# Residue replacements in an antibody Fv against a Methylophilus STAS domain

## The surface covered by the binder

The binder, an antibody Fv made of a VH and a VL chain, lay across neighboring helices and loops on one face of the STAS domain-containing protein from Methylophilus. This face offered three kinds of chemistry: basic lysine side chains, a greasy patch on the helices, and a short segment with exposed backbone. Every structure and every change in binding described here was predicted by computation; none was measured.

Target sequence: MINTNEARCALTFSGELNIYNVAETLAQIKAEMSKTLPIYVDLSEVDEADAAGLQILMAIRLHTLSHGLAFQLENPSEAVMALIELSDMAGFFGVTQVLTDIAA

Starting Fv sequence: VH: QVHLQQSGAELLRPGTSVKMSCKASGYDLDFGDIGWTKQRPGHGLEWIGDIEEDKGDPNYNEKFKGKATLTADKSSSTAYMQFSSLTSEDSAIYYCARAGFDLPMLSLKYYWGQGTSVTVSS VL: DIILTQDELSNPVTSGESVSISCRSSKSPKQLQGNNTHNWFLQRPGQSPQLLIYLTDYKASGVSDRFSGSGSGTDFTLEISRVKAEDVGVYYCQQLRNGIKTFGGGTKLEIK

The predicted pose of the binder on its target:
């Protein structure tokens, strides 16, 4: 499920992010993603993800890089974090940098 | 591999219009916009605007609003830029570009067209 | 409006030496809104621009380890180690902020 508001673009995902729903999810994201607002991705209710699910997150990150938008992954599960780390993409998603900035 | 092919050079009179094209081909993570950049001789790069290929929603540099018109045709994978009311200051090379992600290298890549040379002379 | 200022290099560079190219921004992004999107491009003579660095210090695909970026706040630097003939061209910094893209004026690198 995707939710947006005027002050930021909040994308909320739940359930599984996998090969069986990636095409539908990408189409929805393309229709709703802001070109001008910060984008926050809430992964707190994502139970499972695979390589196709990671491609969804990569597509969002590419969009933010292309438009100079603030980007943050929120509440990723251990499964999602493990996938990001196995793919060596923590830097691409800015996970360590962004979390440090918020805690300070 | 993504490739951006731009239309050929244009020689135009002041006060007229020009429409140039940027045709995209090849595979990528299809989630980026086509961006347009101006480069006058002896000057740097100047961003004009971006357009979504699917929805045709443009985003403009305020300096070019009313001057540039960005359109796109998804069926031909082609983006267009039209300049109106041409002056000598519009003589430049115009580039289209798209961001993409290089999966093997796990890094960002930009794909640039070869440029379209526009010369405005009387 | 955002203005990016790049200094000129005072002299052509000797092959094999290192060079620093600076870029100063009139405005920086707020920390809480995330990443500083500051990029570096190289345009070699007669060619289209090429992305070198994104997010201040990440190398783009296929870019040599001889290139590195750094910066914070409004001050950004591109470092080129062991300069080669293939590095000749104009280096542009770019800042992207809330969908708006701004380029610096460019810094020409020449080898003597």
């Amino acid at each position: 499920m995707i939710n947006t508001n005027e002050a930021r673009c909040a994308l909320t995902f739940s359930g599984e992010l996998n090969i069986y729903n990636v095409a539908e999810t990408l189409a929805q994201i393309k229709a709703e993603m802001s070109k001008t607002l910060p984008i926050y991705v809430d992964l707190s209710e994502v139970d499972e993800a695979d390589a196709a699910g990671l491609q969804i997150l990569m597509a969002i990150r590419l969009h933010t890089l292309s438009h100079g938008l603030a980007f943050q992954l929120e509440n990723p599960s251990e499964a999602v974090m493990a996938l990001i780390e196995l793919s060596d993409m923590a830097g691409f998603f800015g996970v360590t940098q962004v979390l440090t900035d918020i805690a300070a | 591999q993504v490739h951006l092919q731009q239309s050929g050079a244009e020689l135009l009179r002041p006060g007229t219009s020009v429409k140039m094209s940027c045709k995209a081909s090849g595979y990528d993570l299809d989630f980026g916009d086509i961006g347009w950049t101006k480069q006058r001789p002896g000057h740097g790069l100047e961003w004009i605007g971006d357009i979504e290929e699917d929805k045709g929603d443009p985003n403009y540099n305020e300096k070019f609003k009313g001057k540039a018109t960005l359109t796109a045709d998804k069926s031909s994978s082609t983006a267009y830029m039209q300049f109106s009311s041409l002056t000598s200051e519009d003589s430049a090379i115009y580039y289209c570009a798209r961001a993409g992600f290089d999966l093997p290298m796990l890094s960002l890549k930009y794909y640039w067209g070869q440029g379209t040379s526009v010369t405005v002379s009387s | 409006d955002i203005i990016l200022t790049q200094d000129e290099l005072s002299n052509p560079v000797t092959s094999g030496e290192s060079v620093s190219i600076s870029c100063r921004s009139s405005k920086s992004p707020k920390q809480l809104q995330g990443n500083n999107t500051h990029n570096w491009f190289l345009q070699r003579p007669g060619q289209s621009p090429q992305l070198l660095i994104y997010l201040t210090d990440y190398k783009a695909s296929g870019v040599s380890d001889r290139f590195s970026g750094s910066g914070s706040g409004t001050d950004f630097t591109l470092e080129i180690s062991r300069v080669k003939a293939e590095d000749v061209g104009v280096y542009y910094c770019q800042q992207l902020r809330n969908g708006i893209k701004t380029f610096g004026g460019g810094t020409k690198l020449e080898i003597k």

Residues are numbered sequentially along each chain, not by an antibody scheme.

In the starting model, VH supplied acids to the target's lysines: D30 and D54 formed salt bridges with K30, and D33 formed one with K35. VH F101, in CDR-H3, sat against target M58, M89 and F92. VL covered the segment from S66 to G68, where L96 made side-chain contacts and N98 and G99 paired backbone to backbone with G68 and H67. This design was the first parent. Each variant below carried two replacements and was compared with the parent current at the time.

## VH D33K and VH L108D

D33, in CDR-H1, formed a salt bridge with target K35 and a hydrogen bond to H67. L108, in CDR-H3, only grazed L62 and L65. Replacing them with lysine and aspartate gave a far poorer predicted binder, and the parent was kept. The model found no trustworthy placement for the variant, so its contacts could not be read. A plausible reason is charge: K33 would have faced K35 with a like charge, while D108 would have put an acid beside leucines. The two effects were not separated.

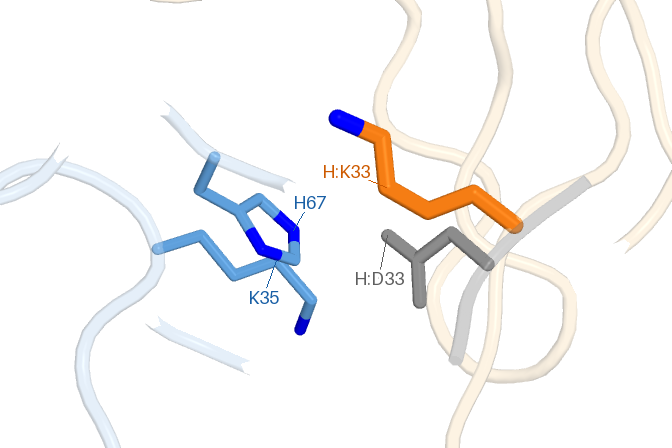
VH D33K near target K35 and H67, with the old side chain in gray, the new one in orange and the target's residues in blue. Each close-up shows one of several predicted models, with close polar atoms joined by dashes; the text follows the consensus of the predictions, so the two can differ.

## VH L108I and VH Y110W

Both residues belonged to CDR-H3 and sat at the edge of the interface, L108 close to target L62 and L65 and Y110 close to S66. With isoleucine and tryptophan in their places, predicted binding was essentially unchanged, and the parent stayed. I108 now rested against L65 and F92, W110 remained marginal at S66, and VH K55 gained contact with A31. Both replacements preserved the broad character of the originals, which may be why so little changed.

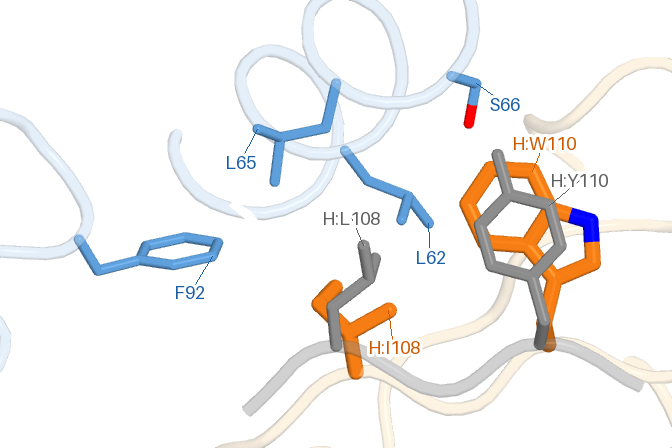
VH L108I and Y110W, shown with target L62, L65, S66 and F92.

## VH K55R and VL L96R

K55, in CDR-H2, had no lasting contact with the target. L96, in CDR-L3, lay against target S66, H67 and G68. The double arginine variant was predicted to destabilize the complex severely, so it was not carried forward. No reliable pose emerged, and the new contacts remain unknown. K55R kept the positive charge, whereas L96R put a long, charged side chain where a compact greasy one had been; that is the likelier source of trouble, though the pair does not prove it.

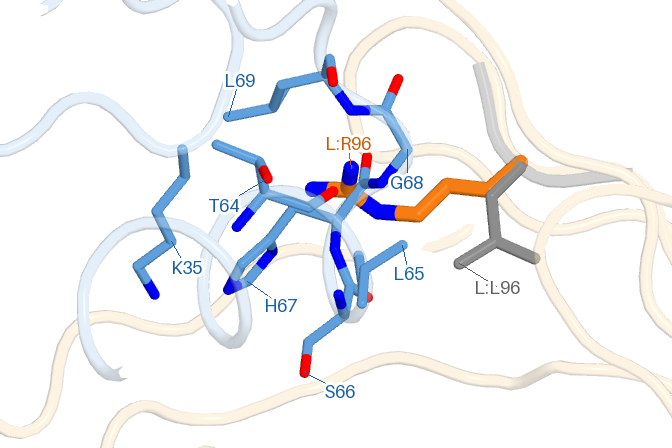
VL L96R laid onto the earlier design's pose, with target K35, T64, L65, S66, H67, G68 and L69.

## VH Y110L and VL I100S

Y110 approached target S66 from CDR-H3, and I100 approached H67 from CDR-L3, neither with more than marginal contact. Leucine and serine at these positions left the predicted binding level with the parent, which was retained. L110 lost its slight contact, while S100 stayed just within reach of H67. Since the original side chains contributed little contact, there was probably little to lose.

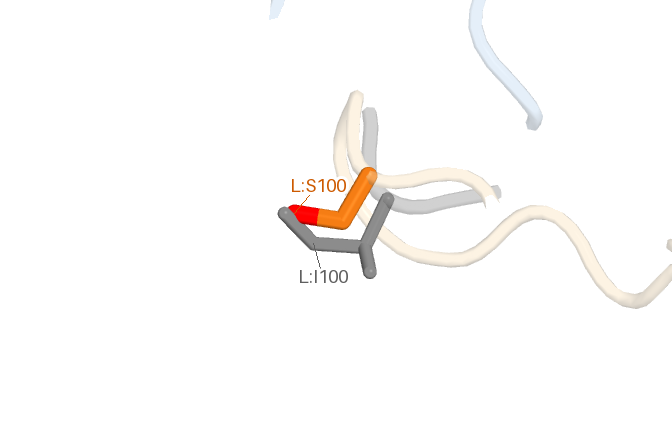
VL I100S, with no target residue close enough to be drawn.

## VH D30T and VL L96S

D30, in CDR-H1, held target K30 through both a salt bridge and a hydrogen bond from its backbone. L96 again covered S66, H67 and G68. The variant with threonine and serine was a poorer predicted binder, and the parent was kept. T30 only brushed K30, and S96 exchanged its packing for a side-chain hydrogen bond to the backbone of S66. The pose also shifted: VH F101 left M89 and F92 for L62, and D33 lost its hydrogen bond to H67. The missing charge at position 30 and the smaller side chain at 96 could both have contributed.

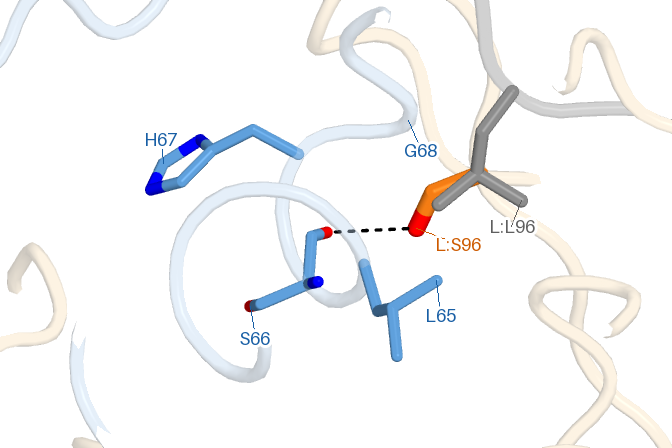
VL L96S, with target L65, S66, H67 and G68.

## VH K55D and VH F101L

K55 still lacked a steady partner, while F101 spanned target M58, M89 and F92. Aspartate and leucine here produced no appreciable change in predicted binding, and the parent remained in place. D55 formed a salt bridge with K35, as did the neighboring VH E52, but L101 kept only M58. The added charge pairing may have offset the narrower greasy contact.

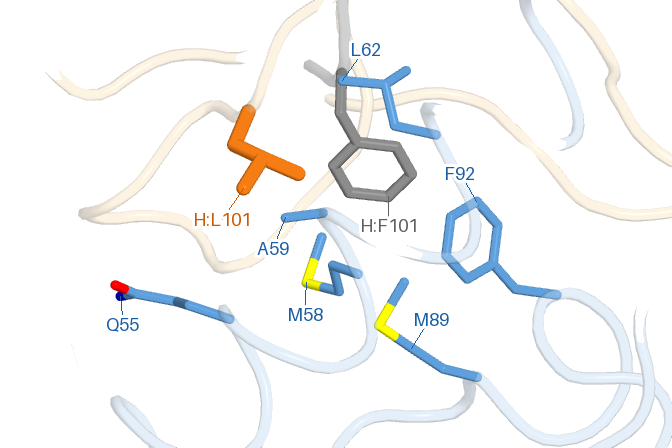
VH F101L, with target Q55, M58, A59, L62, M89 and F92.

## VH D33T and VH E52M

D33 bridged to target K35 and hydrogen-bonded to H67; E52, in CDR-H2, lay along K35. The variant with threonine and methionine came out about even with the parent in predicted binding and was not adopted. T33 stayed only loosely near K35 and H67, and M52 touched M33 and K35. In a shifted pose, VH D50 formed a salt bridge with K35, although D54 lost its bridge to K30 and F101 lost M58 and M89. The new D50 pairing may have made up for the charge removed at position 33.

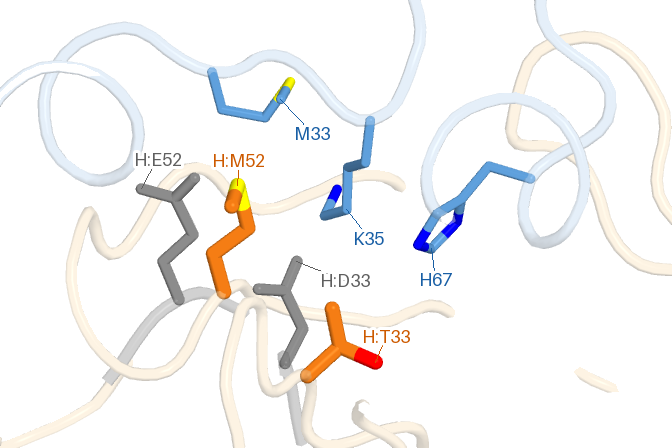
VH D33T and E52M, with the old binder laid onto the new pose, near target M33, K35 and H67.

## VL N35T and VL T37Q

Both positions lay in CDR-L1. N35 came near target R61, A70 and F71, and T37 rested on G68. Together, threonine and glutamine were predicted to stabilize the complex, and this variant became the new parent. Q37 reached L65 as well as G68, while T35 stayed close only to R61. The pose moved so that VH F101 gained L62 and L65 and VH L103 gained L62, at the cost of the D54 bridge to K30 and some F31 contacts. The longer side chain of Q37 may have helped, but the two replacements were not tested apart.

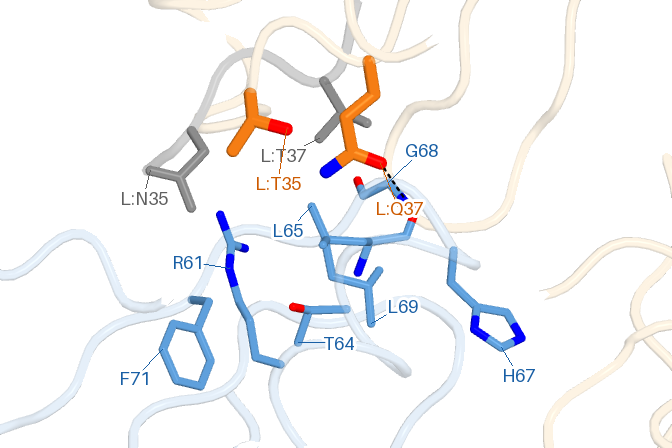
VL T37Q and N35T, with target R61, T64, L65, H67, G68, L69 and F71.

## VH G32S and VL Y58E

In the new parent, neither G32 of CDR-H1 nor Y58 of CDR-L2 held a lasting contact with the target. The serine and glutamate variant was again a better predicted binder than its parent and took over that role. S32 touched target L62, whereas E58 remained without a contact. As the pose shifted, VH D54 recovered its salt bridge with K30, the D30 backbone hydrogen-bonded to K30, and F101 regained F92; some packing by E52, L103 and L106 was lost. Recovered pairing with K30 may account for part of the gain, but the role of E58 is unexplained.

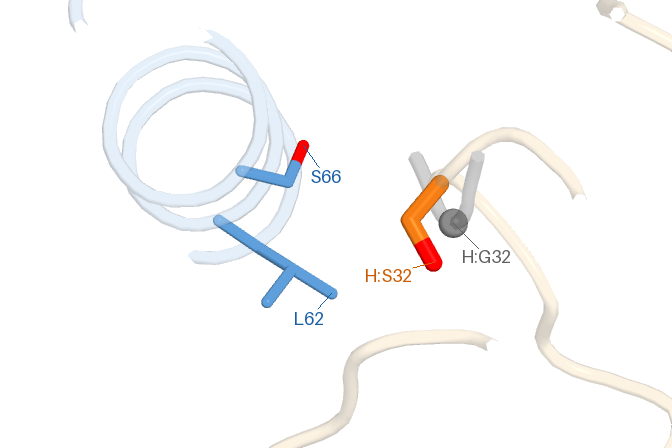
VH G32S, with the old binder laid onto the new pose, near target L62 and S66.

## VH E52D and VH F101L

E52 now only skirted target K30 and K35, while F101 touched M58, R61, L62, L65 and F92. Aspartate and leucine at these sites made next to no difference to predicted binding, and the parent was kept. D52 formed a salt bridge with K35, and L101 settled on L62 and H63. Elsewhere D54 lost its bridge to K30. One acid-lysine pair had in effect replaced another, which may have helped balance the reduced reach at position 101.

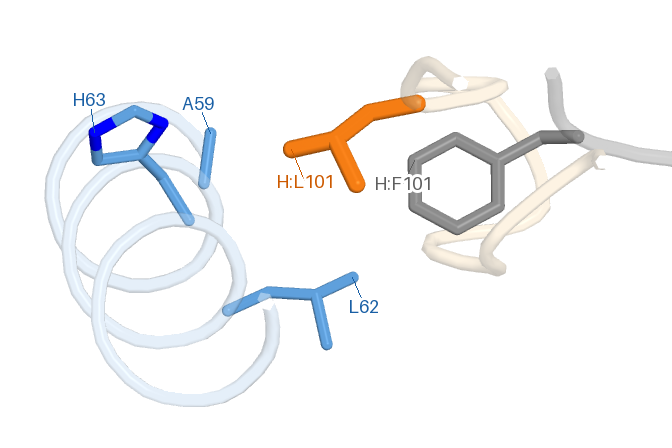
VH F101L, with the old binder laid onto the new pose, near target A59, L62 and H63.

## VH S32M and VH D57E

S32 contacted target L62, and D57, in CDR-H2, used its backbone to hydrogen-bond to K35. Methionine and glutamate gave a variant predicted to bind about as well as the parent, which was retained. M32 added H63 to the L62 contact, and E57 preserved the backbone hydrogen bond. That bond does not depend on the side chain, which may explain why the longer acid was accepted.

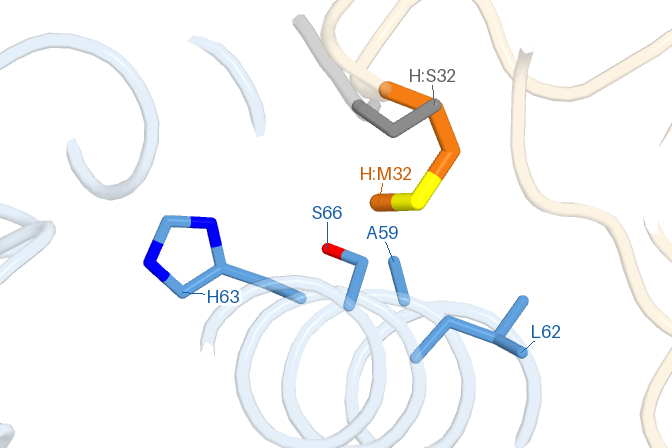
VH S32M, with target A59, L62, H63 and S66.

## VL L96F and VL N98S

L96 packed against target S66, H67 and G68. N98 touched T36 and paired with the backbone of G68. The phenylalanine and serine variant was predicted to destabilize the complex and was set aside. F96 kept all three of L96's contacts, but S98 held none of its own. VH D33 also lost its salt bridge with K35, though E52 gained one. The lost contacts at position 98 fit the poorer prediction, without showing that F96 was harmless.

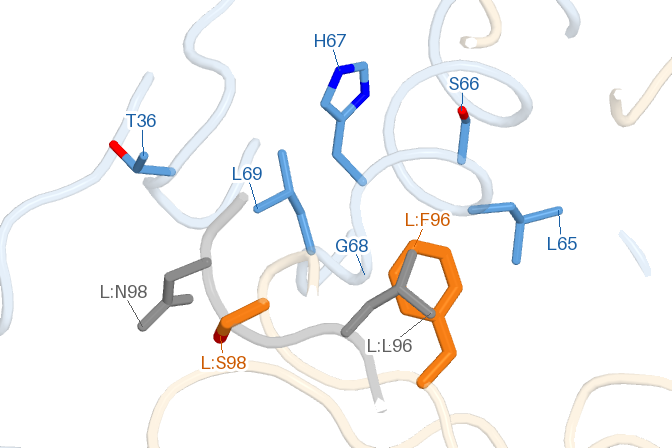
VL L96F and N98S, with target T36, L65, S66, H67, G68 and L69.

## VH K55D and VH F101I

In this parent K55 rested on target A31, and F101 spread across M58, R61, L62, L65 and F92. Exchanging them for aspartate and isoleucine yielded a poorer predicted binder, so the parent was unchanged. D55 had no steady contact, and I101 reached only A59 and L62. The D30 backbone hydrogen bond to K30 also disappeared. The smaller side chain at 101 probably covered less of the greasy patch, although losing K55 may have mattered too.

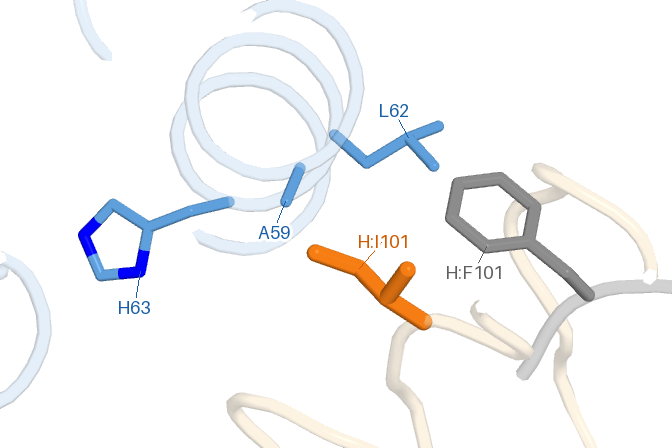
VH F101I, with the old binder laid onto the new pose, near target A59, L62 and H63.

## VH D50E and VH F101M

D50, at the start of CDR-H2, came close to target K35 and H67, while F101 held its five-residue patch. With glutamate and methionine, the complex was predicted to be less stable, and the parent stayed. E50 remained near H67 but not K35, and M101 touched L62 alone. Narrower coverage by the flexible methionine is a reasonable explanation, but the altered acid cannot be excluded.

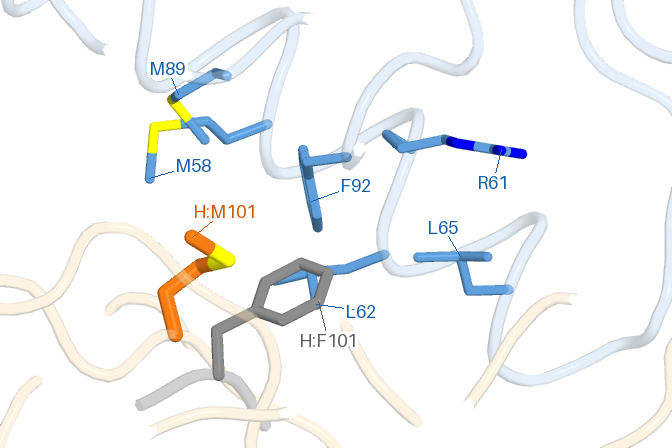
VH F101M, with target M58, R61, L62, L65, M89 and F92.

## VH D50F and VH L103I

D50 again lay near target K35 and H67, and L103, in CDR-H3, rested on M58. Phenylalanine and isoleucine together made a far poorer predicted binder, and the parent was kept. F50 actually packed on K35 and H67, and I103 retained M58, but the backbone hydrogen bonds from D30 to K30 and from D57 to K35 were lost. Replacing an acid beside a lysine with a bulky, uncharged ring may have been costly, even though contact increased at that position.

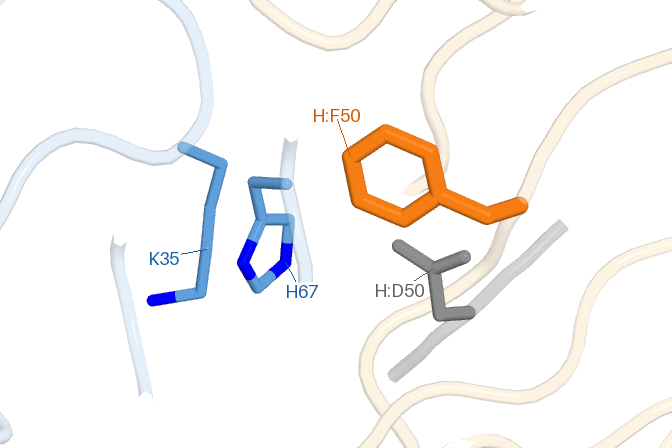
VH D50F, with target K35 and H67.

## VH S32R and VH F101W

S32 touched target L62, and F101 covered M58, R61, L62, L65 and F92. Arginine and tryptophan left predicted binding roughly where it was, so the parent was retained. R32 found no steady partner, and W101 kept L62 and L65. VH D50 gained a salt bridge with K35, while VL Q37 lost a side-chain hydrogen bond to the backbone of T64. Tryptophan preserved a large aromatic surface, which may have limited the damage.

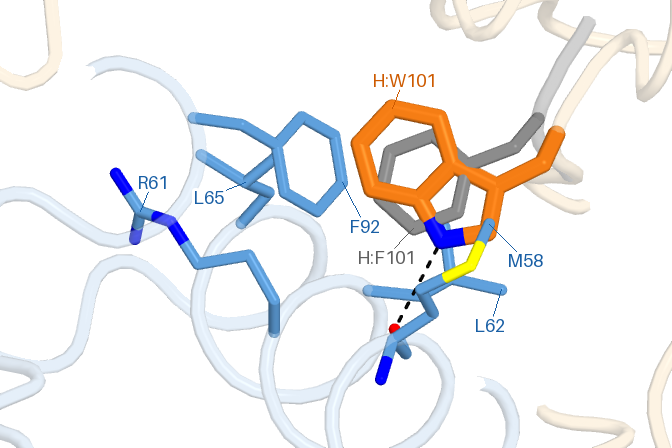
VH F101W, with target M58, R61, L62, L65 and F92.

## VH I51L and VH L103E

I51, in CDR-H2, sat at the margin of target K35, and L103 packed on M58. The leucine and glutamate variant was a better predicted binder and became the parent. L51 stayed in the same marginal position, E103 made no steady contact, and the D30 backbone hydrogen bond to K30 was lost. The listed contacts therefore do not explain the improvement, and neither replacement can be singled out.

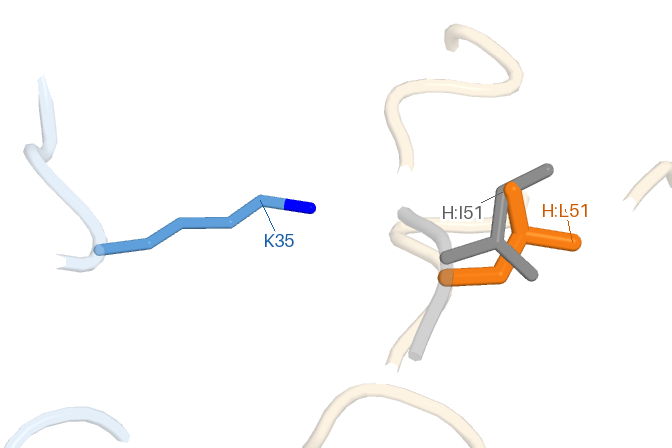
VH I51L, with target K35.

## VH F31S and VL G99A

F31, in CDR-H1, skimmed target K30 and L62, while G99, in CDR-L3, paired backbone to backbone with H67. Serine and alanine here were predicted to weaken the complex, and the parent was not replaced. The S31 backbone hydrogen-bonded to K30, but A99 lost the pairing with H67 and packed on K35 instead. The neighboring N98 pairing with G68 vanished as well. Alanine's extra bulk may have disturbed this close backbone contact, though F31S could also have contributed.

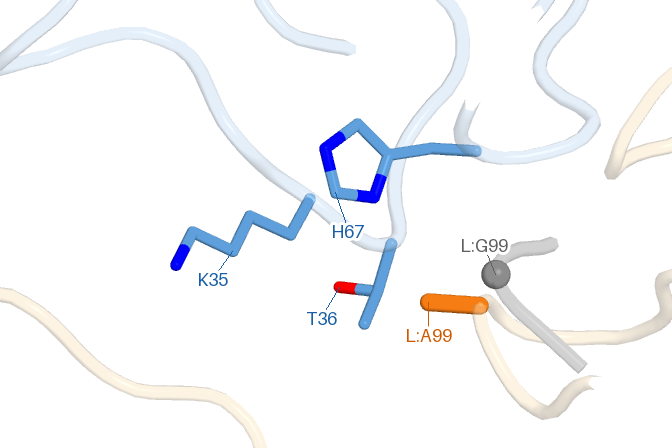
VL G99A, with target K35, T36 and H67.

## The best design

The overall best design was the variant that introduced VH I51L and L103E. It also carried VH G32S and VL N35T, T37Q and Y58E, and it was predicted to bind far better than the starting Fv. Its modelled interface was held with moderate confidence.

Best Fv sequence: VH: QVHLQQSGAELLRPGTSVKMSCKASGYDLDFSDIGWTKQRPGHGLEWIGDLEEDKGDPNYNEKFKGKATLTADKSSSTAYMQFSSLTSEDSAIYYCARAGFDEPMLSLKYYWGQGTSVTVSS VL: DIILTQDELSNPVTSGESVSISCRSSKSPKQLQGTNQHNWFLQRPGQSPQLLIYLTDEKASGVSDRFSGSGSGTDFTLEISRVKAEDVGVYYCQQLRNGIKTFGGGTKLEIK

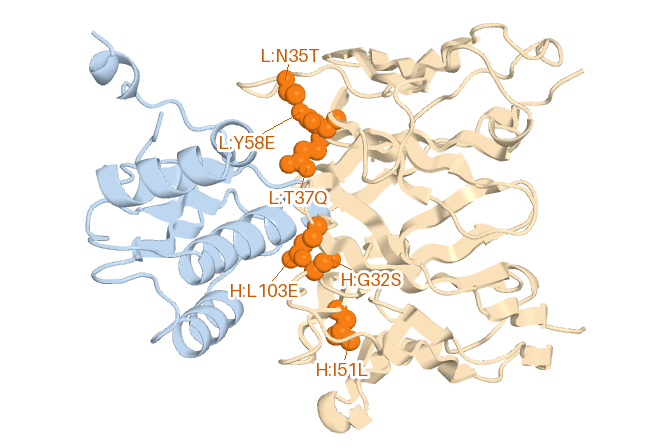
The whole final complex, with the target in pale blue, the binder in pale orange and the side chains that differ from the start as orange spheres.

## What this target wants from a binder

The predictions favored acids facing target K30 and K35. At VH 33, aspartate was the best-supported choice: threonine was tolerated alongside E52M, but lysine appeared in a far poorer pair. D50 also looked worth keeping, since both variants that changed it were poorer, though each carried a second replacement. VH 52 was more forgiving, accepting aspartate or methionine in level pairs.

Against the greasy patch around M58, L62, L65 and F92, VH 101 favored a broad hydrophobic side chain. Phenylalanine was retained throughout; tryptophan and leucine appeared in level pairs, isoleucine and methionine in poorer ones. An aromatic ring was therefore favorable but not strictly required. VH 103 did not need to be greasy, as glutamate there belonged to an improved pair.

Along S66 to G68, the predictions favored leucine at VL 96, asparagine at 98 and glycine at 99. Every replacement tried at these positions fell in a poorer pair, and arginine at 96 in a far poorer one. Glutamine at VL 37 suited the neighboring L65 and G68, within a pair that improved.

The clearest things to avoid were a positive charge facing K35, a charged side chain in the VL 96 position, and loss of the backbone pairing made by CDR-L3. Edge positions such as VH 110 and VL 100 offered more freedom. Because replacements were always made in pairs, these remain preferences suggested by the predictions, not isolated effects.